# Mutating a minibinder against a Novosphingobium transcriptional regulator

The target is a transcriptional regulator from Novosphingobium, possibly just one domain of it.

Target sequence: MPDPGLKIAQELMADADARHVIAELSCWYDDKIPYAREVARDIGMPVEQLRGILQRLIAGGYATYGPLFREDDGMPIGSSYWLTETGEQLRLVMPGFAQAVLSR

Starting binder sequence: GSIDDIIKIAVDIDVDEIIKVYKELLKKGKEKEAENHIKYALELLAKKYINEGLSKEELKEKLDEIIDKVGDGIQDKLKDFLEKNFGIDFN

Predicted structure:
Amino acid sequence: MPDPGLKIAQELMADADARHVIAELSCWYDDKIPYAREVARDIGMPVEQLRGILQRLIAGGYATYGPLFREDDGMPIGSSYWLTETGEQLRLVMPGFAQAVLSR
Amino acid sequence: GSIDDIIKIAVDIDVDEIIKVYKELLKKGKEKEAENHIKYALELLAKKYINEGLSKEELKEKLDEIIDKVGDGIQDKLKDFLEKNFGIDFN
Repeated sequence: MPDPGLKIAQELMADADARHVIAELSCWYDDKIPYAREVARDIGMPVEQLRGILQRLIAGGYATYGPLFREDDGMPIGSSYWLTETGEQLRLVMPGFAQAVLSR
Repeated sequence: GSIDDIIKIAVDIDVDEIIKVYKELLKKGKEKEAENHIKYALELLAKKYINEGLSKEELKEKLDEIIDKVGDGIQDKLKDFLEKNFGIDFN
């Protein structure tokens, strides 16, 4: 049986839609982390397809789902997705990573 | 997934492109993103070189060359990061 983690990484890199999501997804230190429906709208992808890709990213440890907090008082304001440190490293080996990072 | 999985699928890691991205992010005033970008890239590169069988001396030489190209202002922070995470002695 192939290593499940390696298989996930290979499948993500072979999928152009997955690469598009990896390119556009926020990092934890970004000033704004949009909700999933906003990401789907911005990249022109059906939200159900985006959620499937996000679940694969989470399964691989490349993304996480977590609470968002208002900066000034810490009030929870929702939940969303962002790349983990490992997810940012996956992006580094992605074709066109320079364009993806610089276009943000 | 892990960084080891990434190394197995990475055919090439373009060091010059990584440095270019770091410098362009700085020009855009994105200091936090630039710092995280170069730290995560150096961690990935260090693990890749270790996986390729480089000795500690070869690893130090390779990473030192990259840190020199990154430029002043962050070199000490990057060396501290690599020393803490990989035990590399840059002096």

All structures and outcomes here come from computed predictions, not from measurements of binding.

## Candidate 1: Ile74Leu

Ile74Leu, in the binder's fifth helix, improved predicted binding and became the best design so far. Neither side chain made steady contact with the target, so any effect was presumably indirect, perhaps through the binder's own packing. The second helix did change its contacts: Lys20 gained the target's Leu102, Glu24 gained Val101, and Lys28 hydrogen-bonded to the Arg104 backbone. Meanwhile, binder Glu17 and Val21 left the target's Phe97, and Val21 also left Leu102.

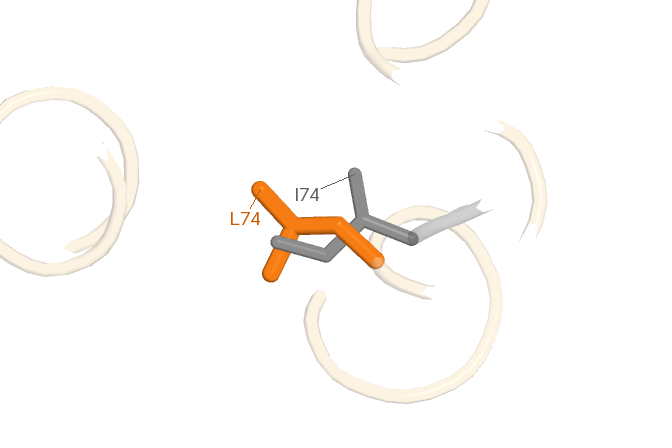
Ile74Leu, with the old side chain gray and the new one orange; target residues, blue in these close-ups, are too distant to appear here. These views use one predicted model apiece and draw its polar contacts as dashes; the text counts only contacts that most of the models share.

## Candidate 2: Asp14Asn, Tyr22Phe and Glu43Leu

With Asp14Asn, Tyr22Phe and Glu43Leu, predicted affinity was higher, and all three were carried forward. Binder positions 14, in a loop, and 22, in the second helix, had no steady target contact before or after. In the third helix, Glu43 had hydrogen-bonded to the target's Gln89, which leucine only grazed. Removing an acid that had started out near the target's Glu85 may have eased repulsion, but no mutation was tested alone.

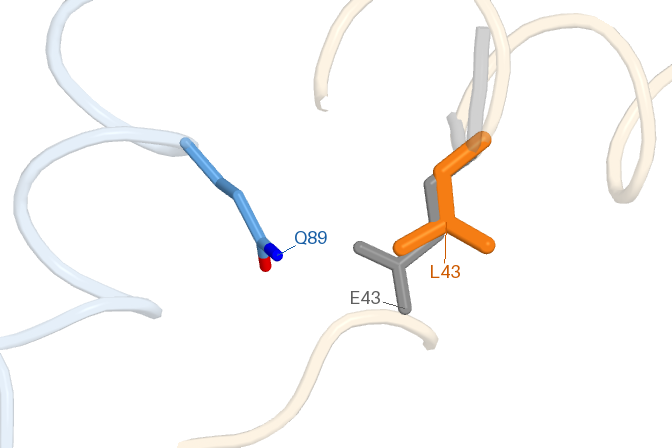
Glu43Leu beside the target's Gln89.

## Candidate 3: Ser2Tyr, Asp5Thr and Tyr40Ser

Ser2Tyr, Asp5Thr and Tyr40Ser greatly reduced predicted binding and were discarded. Near the binder's N-terminus, Tyr2 packed more fully against the target's Thr86, while Thr5 kept contact with Leu6 and removed a negative charge near Asp3. In the third helix, however, Tyr40 had lain against the target's Glu85, Glu88 and Gln89, a surface serine could hardly reach. Losing that broad ring is a plausible cause, although other contacts also broke, including binder Glu33's salt bridge to the target's Arg91.

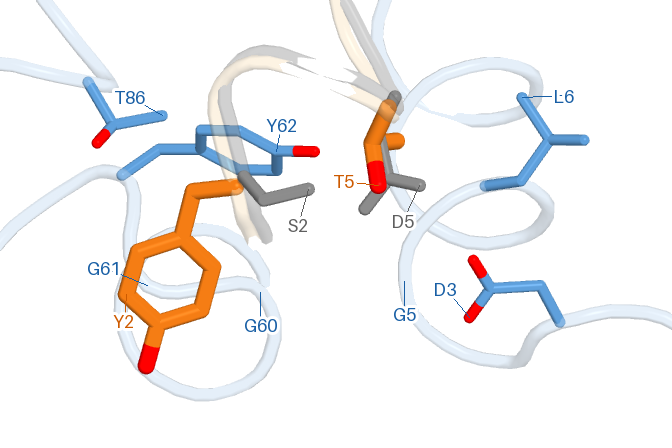
Asp5Thr and Ser2Tyr near the target's Asp3, Leu6, Gly60 and Thr86.

## Candidate 4: Asp5Arg

Asp5Arg left predicted binding essentially unchanged and was not kept. In the binder's first helix, arginine replaced a like-charge pairing with a salt bridge to the target's Asp3, packed against Gly5 and Leu6, and hydrogen-bonded to the Gly60 backbone. Binder Ser2 gained a hydrogen bond to the target's Thr86, but Gly1 lost its backbone bond to Gly60. The exchanges may have cancelled out, or this end of the interface may contribute little through charge.

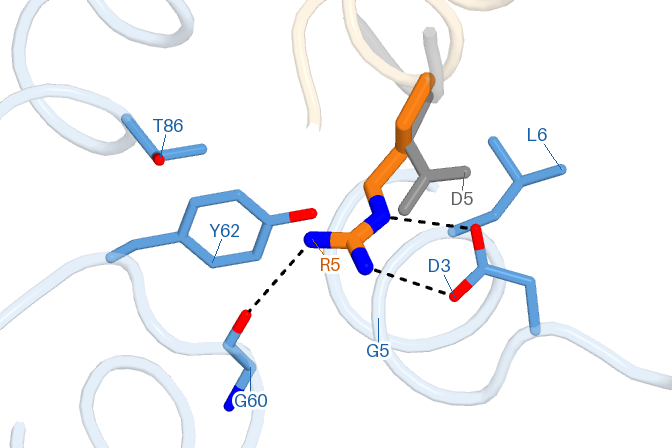
Asp5Arg with the target's Asp3, Gly5, Leu6 and Gly60.

## Candidate 5: Lys28Trp and Asn36Tyr

The predicted effect of Lys28Trp with Asn36Tyr was neutral, so the best design so far stood. In the binder's second helix, tryptophan gave up lysine's hydrogen bond to the target's Val101 backbone and only brushed Arg104. In the third, Tyr36 traded a hydrogen bond to the target's Tyr29 for packing against both Trp28 and Tyr29. Binder Glu33's salt bridge also disappeared, suggesting that it was not indispensable.

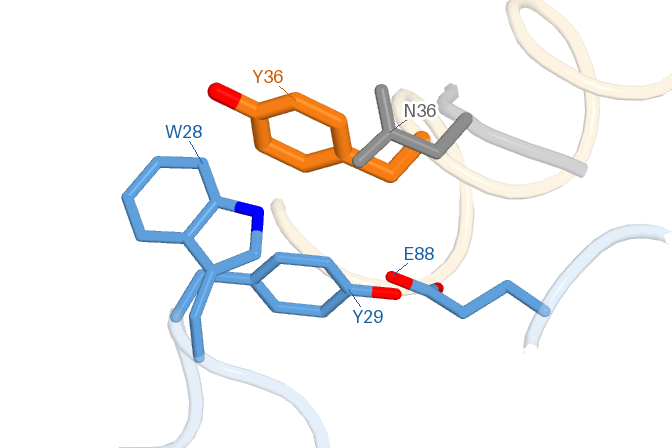
Asn36Tyr near the target's Trp28, Tyr29 and Glu88.

## Candidate 6: Asn36Tyr

Asn36Tyr alone left predicted affinity about the same and was not adopted. The new ring again rested on the target's Trp28 and Tyr29, and this aromatic packing may have compensated for the lost hydrogen bond. Comparison with the previous candidate suggests that Lys28Trp had made little difference either.

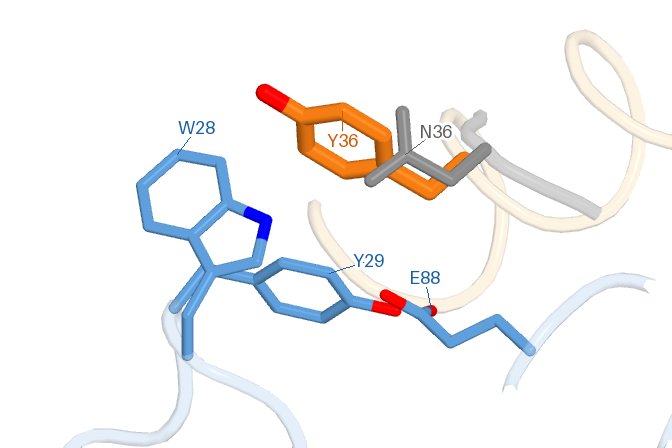
Asn36Tyr as a single mutation, with the target's Trp28, Tyr29 and Glu88.

## Candidate 7: Ile3Tyr, Lys8Gln and Leu43Ser

The candidate carrying Ile3Tyr, Lys8Gln and Leu43Ser was expected to be a weaker binder and was set aside. In the binder's first helix, Tyr3 kept a light touch on the target's Gln89 but lost Thr86, while Gln8 packed on Leu6 as lysine had. Ser43 no longer reached Gln89. These small changes do not clearly explain the decline, though serine's lower helix propensity could have contributed.

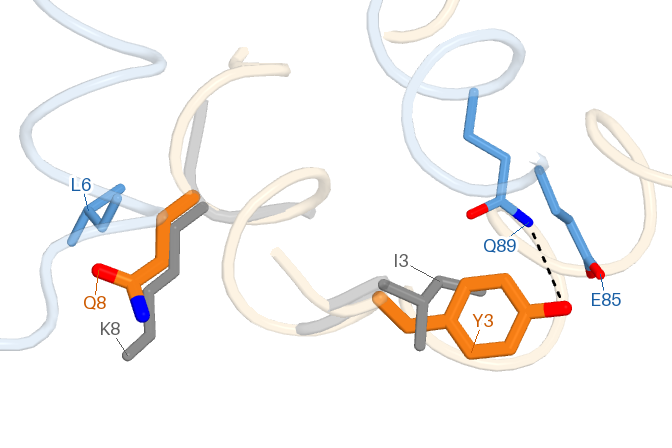
Ile3Tyr and Lys8Gln near the target's Leu6, Glu85 and Gln89.

## Candidate 8: Glu17Phe

Glu17Phe lowered predicted affinity sharply and was rejected. Glu17, in the binder's second helix, had packed against the target's Ala98; with phenylalanine, the binder could not be placed reliably. Although this target surface is hydrophobic, a rigid ring may fit poorly where a flexible side chain can make contact and still turn its charged tip toward water.

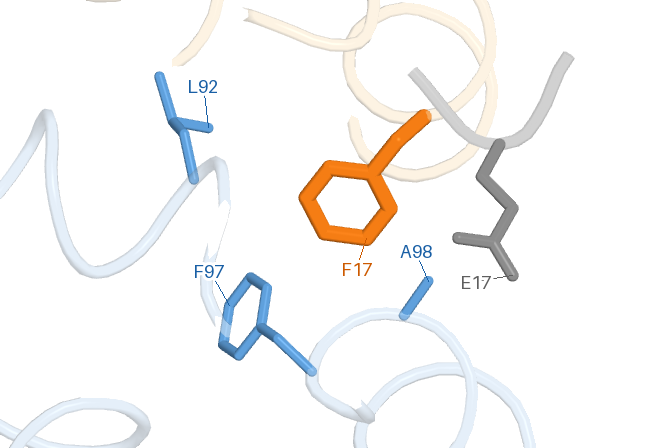
Glu17Phe near the target's Leu92, Phe97 and Ala98.

## Candidate 9: Asp5Lys, Ile9Arg and Ala10Val

Predicted binding was much reduced by Asp5Lys, Ile9Arg and Ala10Val, and none was retained. The binder shifted on the target. Its Lys5 formed a salt bridge with the target's Asp3, and Val10 kept alanine's contact with Val93. Arg9, however, lost isoleucine's packing on Val93, and binder Ile6 left Thr86 and Gln89. Since a positive charge at position 5 had been tolerated, placing arginine on a hydrophobic patch is the likelier problem, though the bulkier Val10 cannot be excluded.

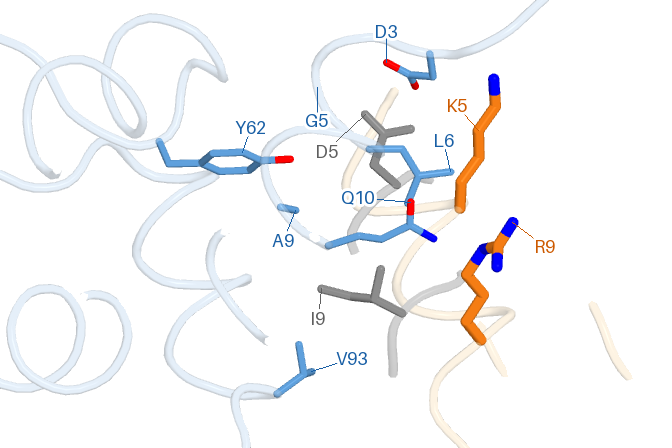
Asp5Lys and Ile9Arg near the target's Asp3, Leu6, Gln10 and Val93.

## Candidate 10: Lys8Asn

With Lys8Asn, predicted binding was unchanged, and the best design so far stayed in place. Asparagine packed against the target's Leu6 as lysine had, so this position in the binder's first helix appeared to need neither length nor positive charge.

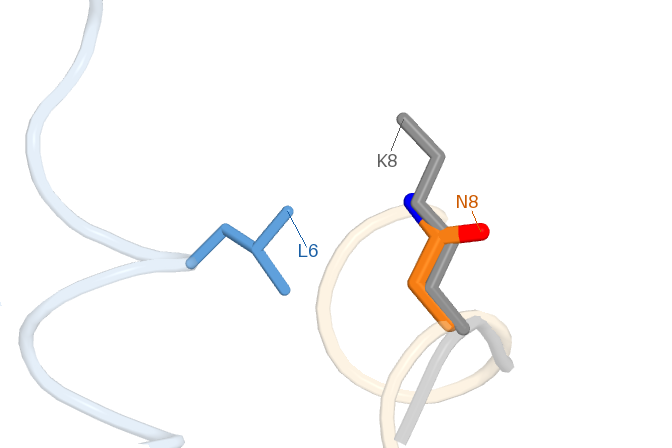
Lys8Asn beside the target's Leu6.

## Candidate 11: Ser2Leu, Val21Ile and Asn36Trp

Ser2Leu, Val21Ile and Asn36Trp had a strongly negative predicted effect and were dropped. No dependable binding arrangement emerged. Previously, binder Ser2 had grazed the target's Thr86, Val21 had packed on Ala98 and Val101, and Asn36 had hydrogen-bonded to Tyr29. Each replacement was larger, so crowding is possible, but its source cannot be identified.

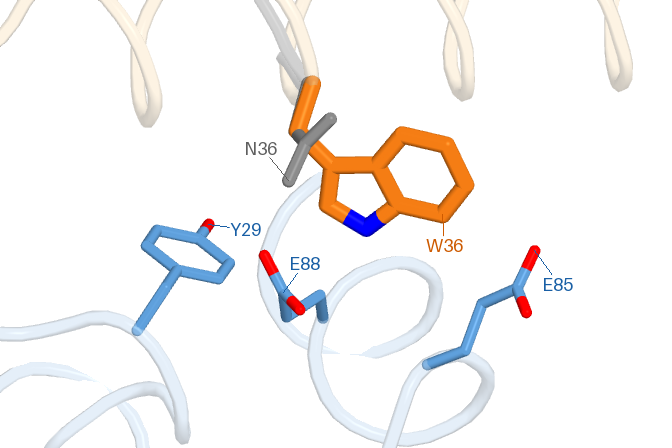
Asn36Trp near the target's Tyr29, Glu85 and Glu88, with the variant overlaid on the earlier design's pose.

## Candidate 12: Ile6Leu, Val21Phe and Lys30Ala

Combining Ile6Leu, Val21Phe and Lys30Ala gave a far lower predicted affinity, and the candidate was abandoned. Its position on the target was uncertain. Binder Ile6 had nestled among the target's Thr86, Gln89, Leu90 and Val93, where leucine's different branching might fit less well. Phenylalanine may have overfilled Val21's place against Ala98 and Val101. Any benefit from removing the binder loop's Lys30, near the target's similarly charged Arg104, was not apparent.

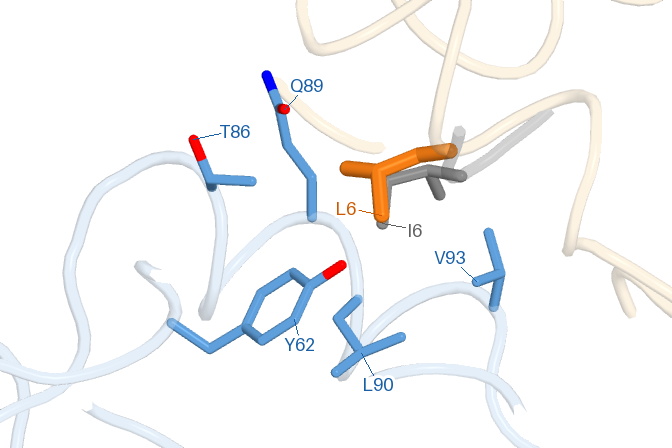
Ile6Leu among the target's Tyr62, Thr86, Gln89, Leu90 and Val93.

## Candidate 13: Glu17Tyr, Lys28Glu and Leu44Trp

Glu17Tyr, Lys28Glu and Leu44Trp produced what was expected to be a much weaker binder, and were not carried forward. The modelled complex was too uncertain to interpret. Binder Tyr17 echoed the aromatic substitution beside the target's Ala98 that had sufficed to disrupt candidate 8. In addition, glutamate could not donate Lys28's hydrogen bond to the target's Val101 backbone, and tryptophan added bulk where Leu44 had lightly touched Gln89, Leu92 and Val93.

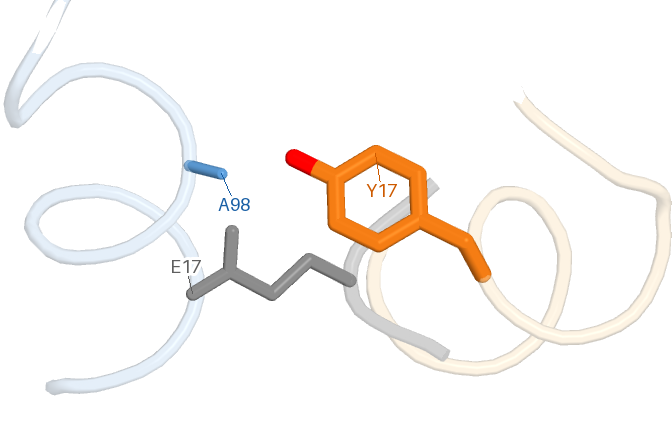
Glu17Tyr beside the target's Ala98.

## Candidate 14: His37Asp

His37Asp reduced predicted binding and was not kept. Both side chains, in the binder's third helix, packed against the target's Leu92, but aspartate brought a negative charge close to Glu88. Repulsion, together with the cost of holding a charge against leucine, probably contributed. Binder Lys28 also lost its hydrogen bond to the target's Val101 backbone.

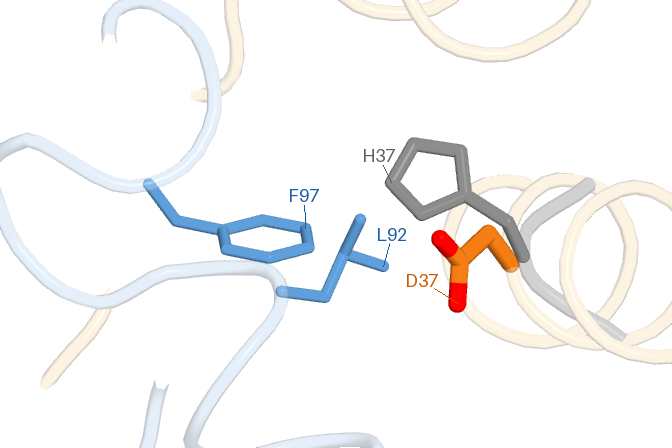
His37Asp near the target's Leu92 and Phe97.

## Candidate 15: Ile9Glu, Lys20Arg and Glu33Ser

Predicted affinity fell steeply with Ile9Glu, Lys20Arg and Glu33Ser, so the best design so far remained. The binder found no convincing placement. Its Ile9 had packed on the target's Val93, Lys20 on Leu102, and Glu33 had paired with Arg91. Lys20Arg was conservative, and that salt bridge had been dispensable in candidate 5. Suspicion therefore falls on another charge at position 9, although neither charged replacement was tested alone.

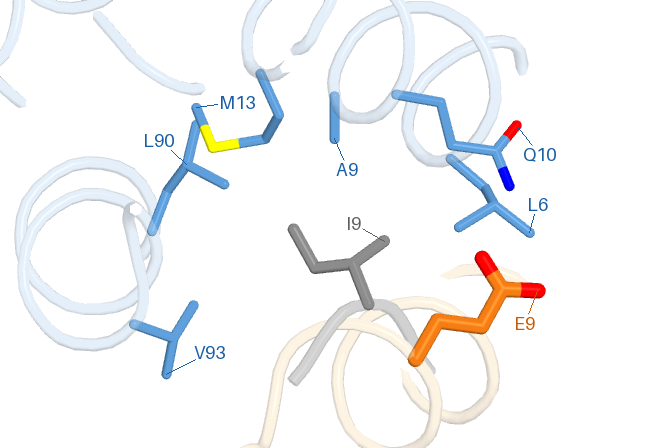
Ile9Glu near the target's Leu6, Ala9, Leu90 and Val93, with the variant overlaid on the earlier design's pose.

## Candidate 16: Asn36Lys

The predicted effect of Asn36Lys was large and negative, and it was discarded. Lysine still packed on the target's Tyr29 but made no hydrogen bond to it. Tyrosine had lost that bond without penalty, perhaps because it added aromatic packing that lysine could not supply. Other contacts also vanished: binder Lys32 left the target's Tyr29, Glu24 left Val101, and Glu33 parted from Arg91.

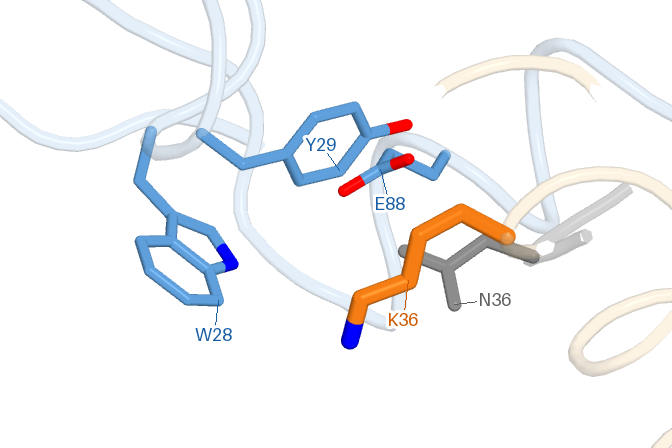
Asn36Lys near the target's Trp28, Tyr29 and Glu88.

## Candidate 17: Leu44Ile and Asn51Asp

Leu44Ile and Asn51Asp, both in the binder's third helix, improved predicted binding and were kept. Isoleucine touched the target's Gln89, Leu92 and Val93 as lightly as leucine had, and position 51 had no steady target contact either way. Binder His37 gained packing against the target's Phe97, suggesting a subtle adjustment of the helix that cannot be assigned to either mutation.

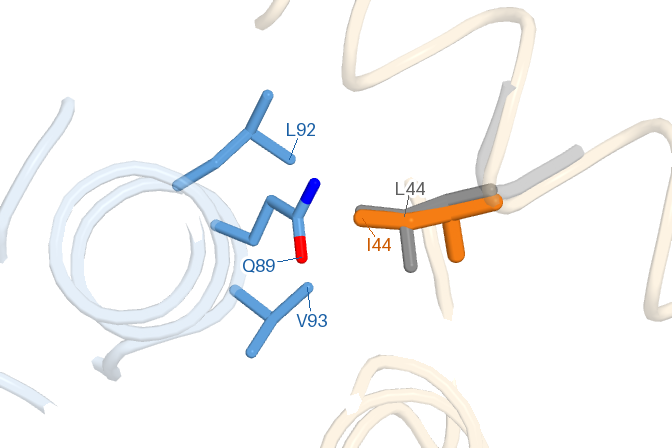
Leu44Ile near the target's Gln89, Leu92 and Val93.

## The final design and what the target favors

Candidate 17 was the best overall, with a confidently modelled interface and much higher predicted affinity than the start. It carried Asp14Asn, Tyr22Phe, Glu43Leu, Leu44Ile, Asn51Asp and Ile74Leu.

Final binder sequence: GSIDDIIKIAVDINVDEIIKVFKELLKKGKEKEAENHIKYALLILAKKYIDEGLSKEELKEKLDEIIDKVGDGLQDKLKDFLEKNFGIDFN

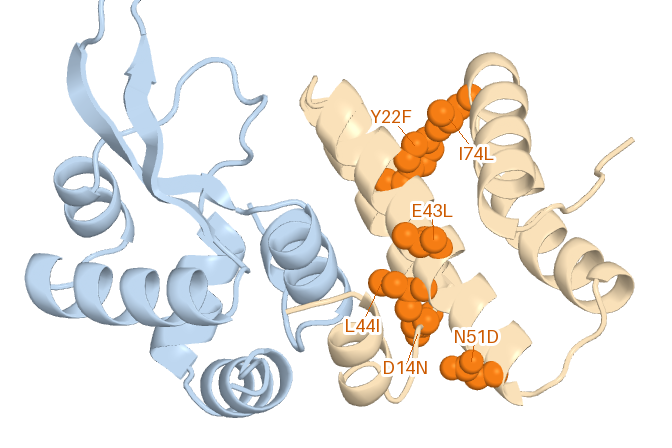
The final complex, with the target pale blue, the binder pale orange and side chains that differ from the start as orange spheres.

The predictions favor preserving the central contacts while making modest changes around and behind them. On the binder's first helix and the adjoining loop, that means nonpolar Ile6, Ile9 and Ala10 against the target's Leu6, Ala9, Leu90 and Val93. On the second, it means compact Val21 against Ala98 and Val101, with flexible Glu17, Lys20 and Glu24 along the same target helix. On the third, it means His37 against Leu92 and Phe97, a broad Tyr40 over Glu85, Glu88 and Gln89, and asparagine or tyrosine at position 36 beside Tyr29. Binder positions 5 and 8 were more tolerant, and an added salt bridge brought no predicted gain by itself.

Single mutations argue against phenylalanine at binder position 17, lysine at 36 and aspartate at 37. Less certainly, because they came in combinations, the predictions also discourage a charge at 9, a small residue at 40, and extra bulk at 21 or 44.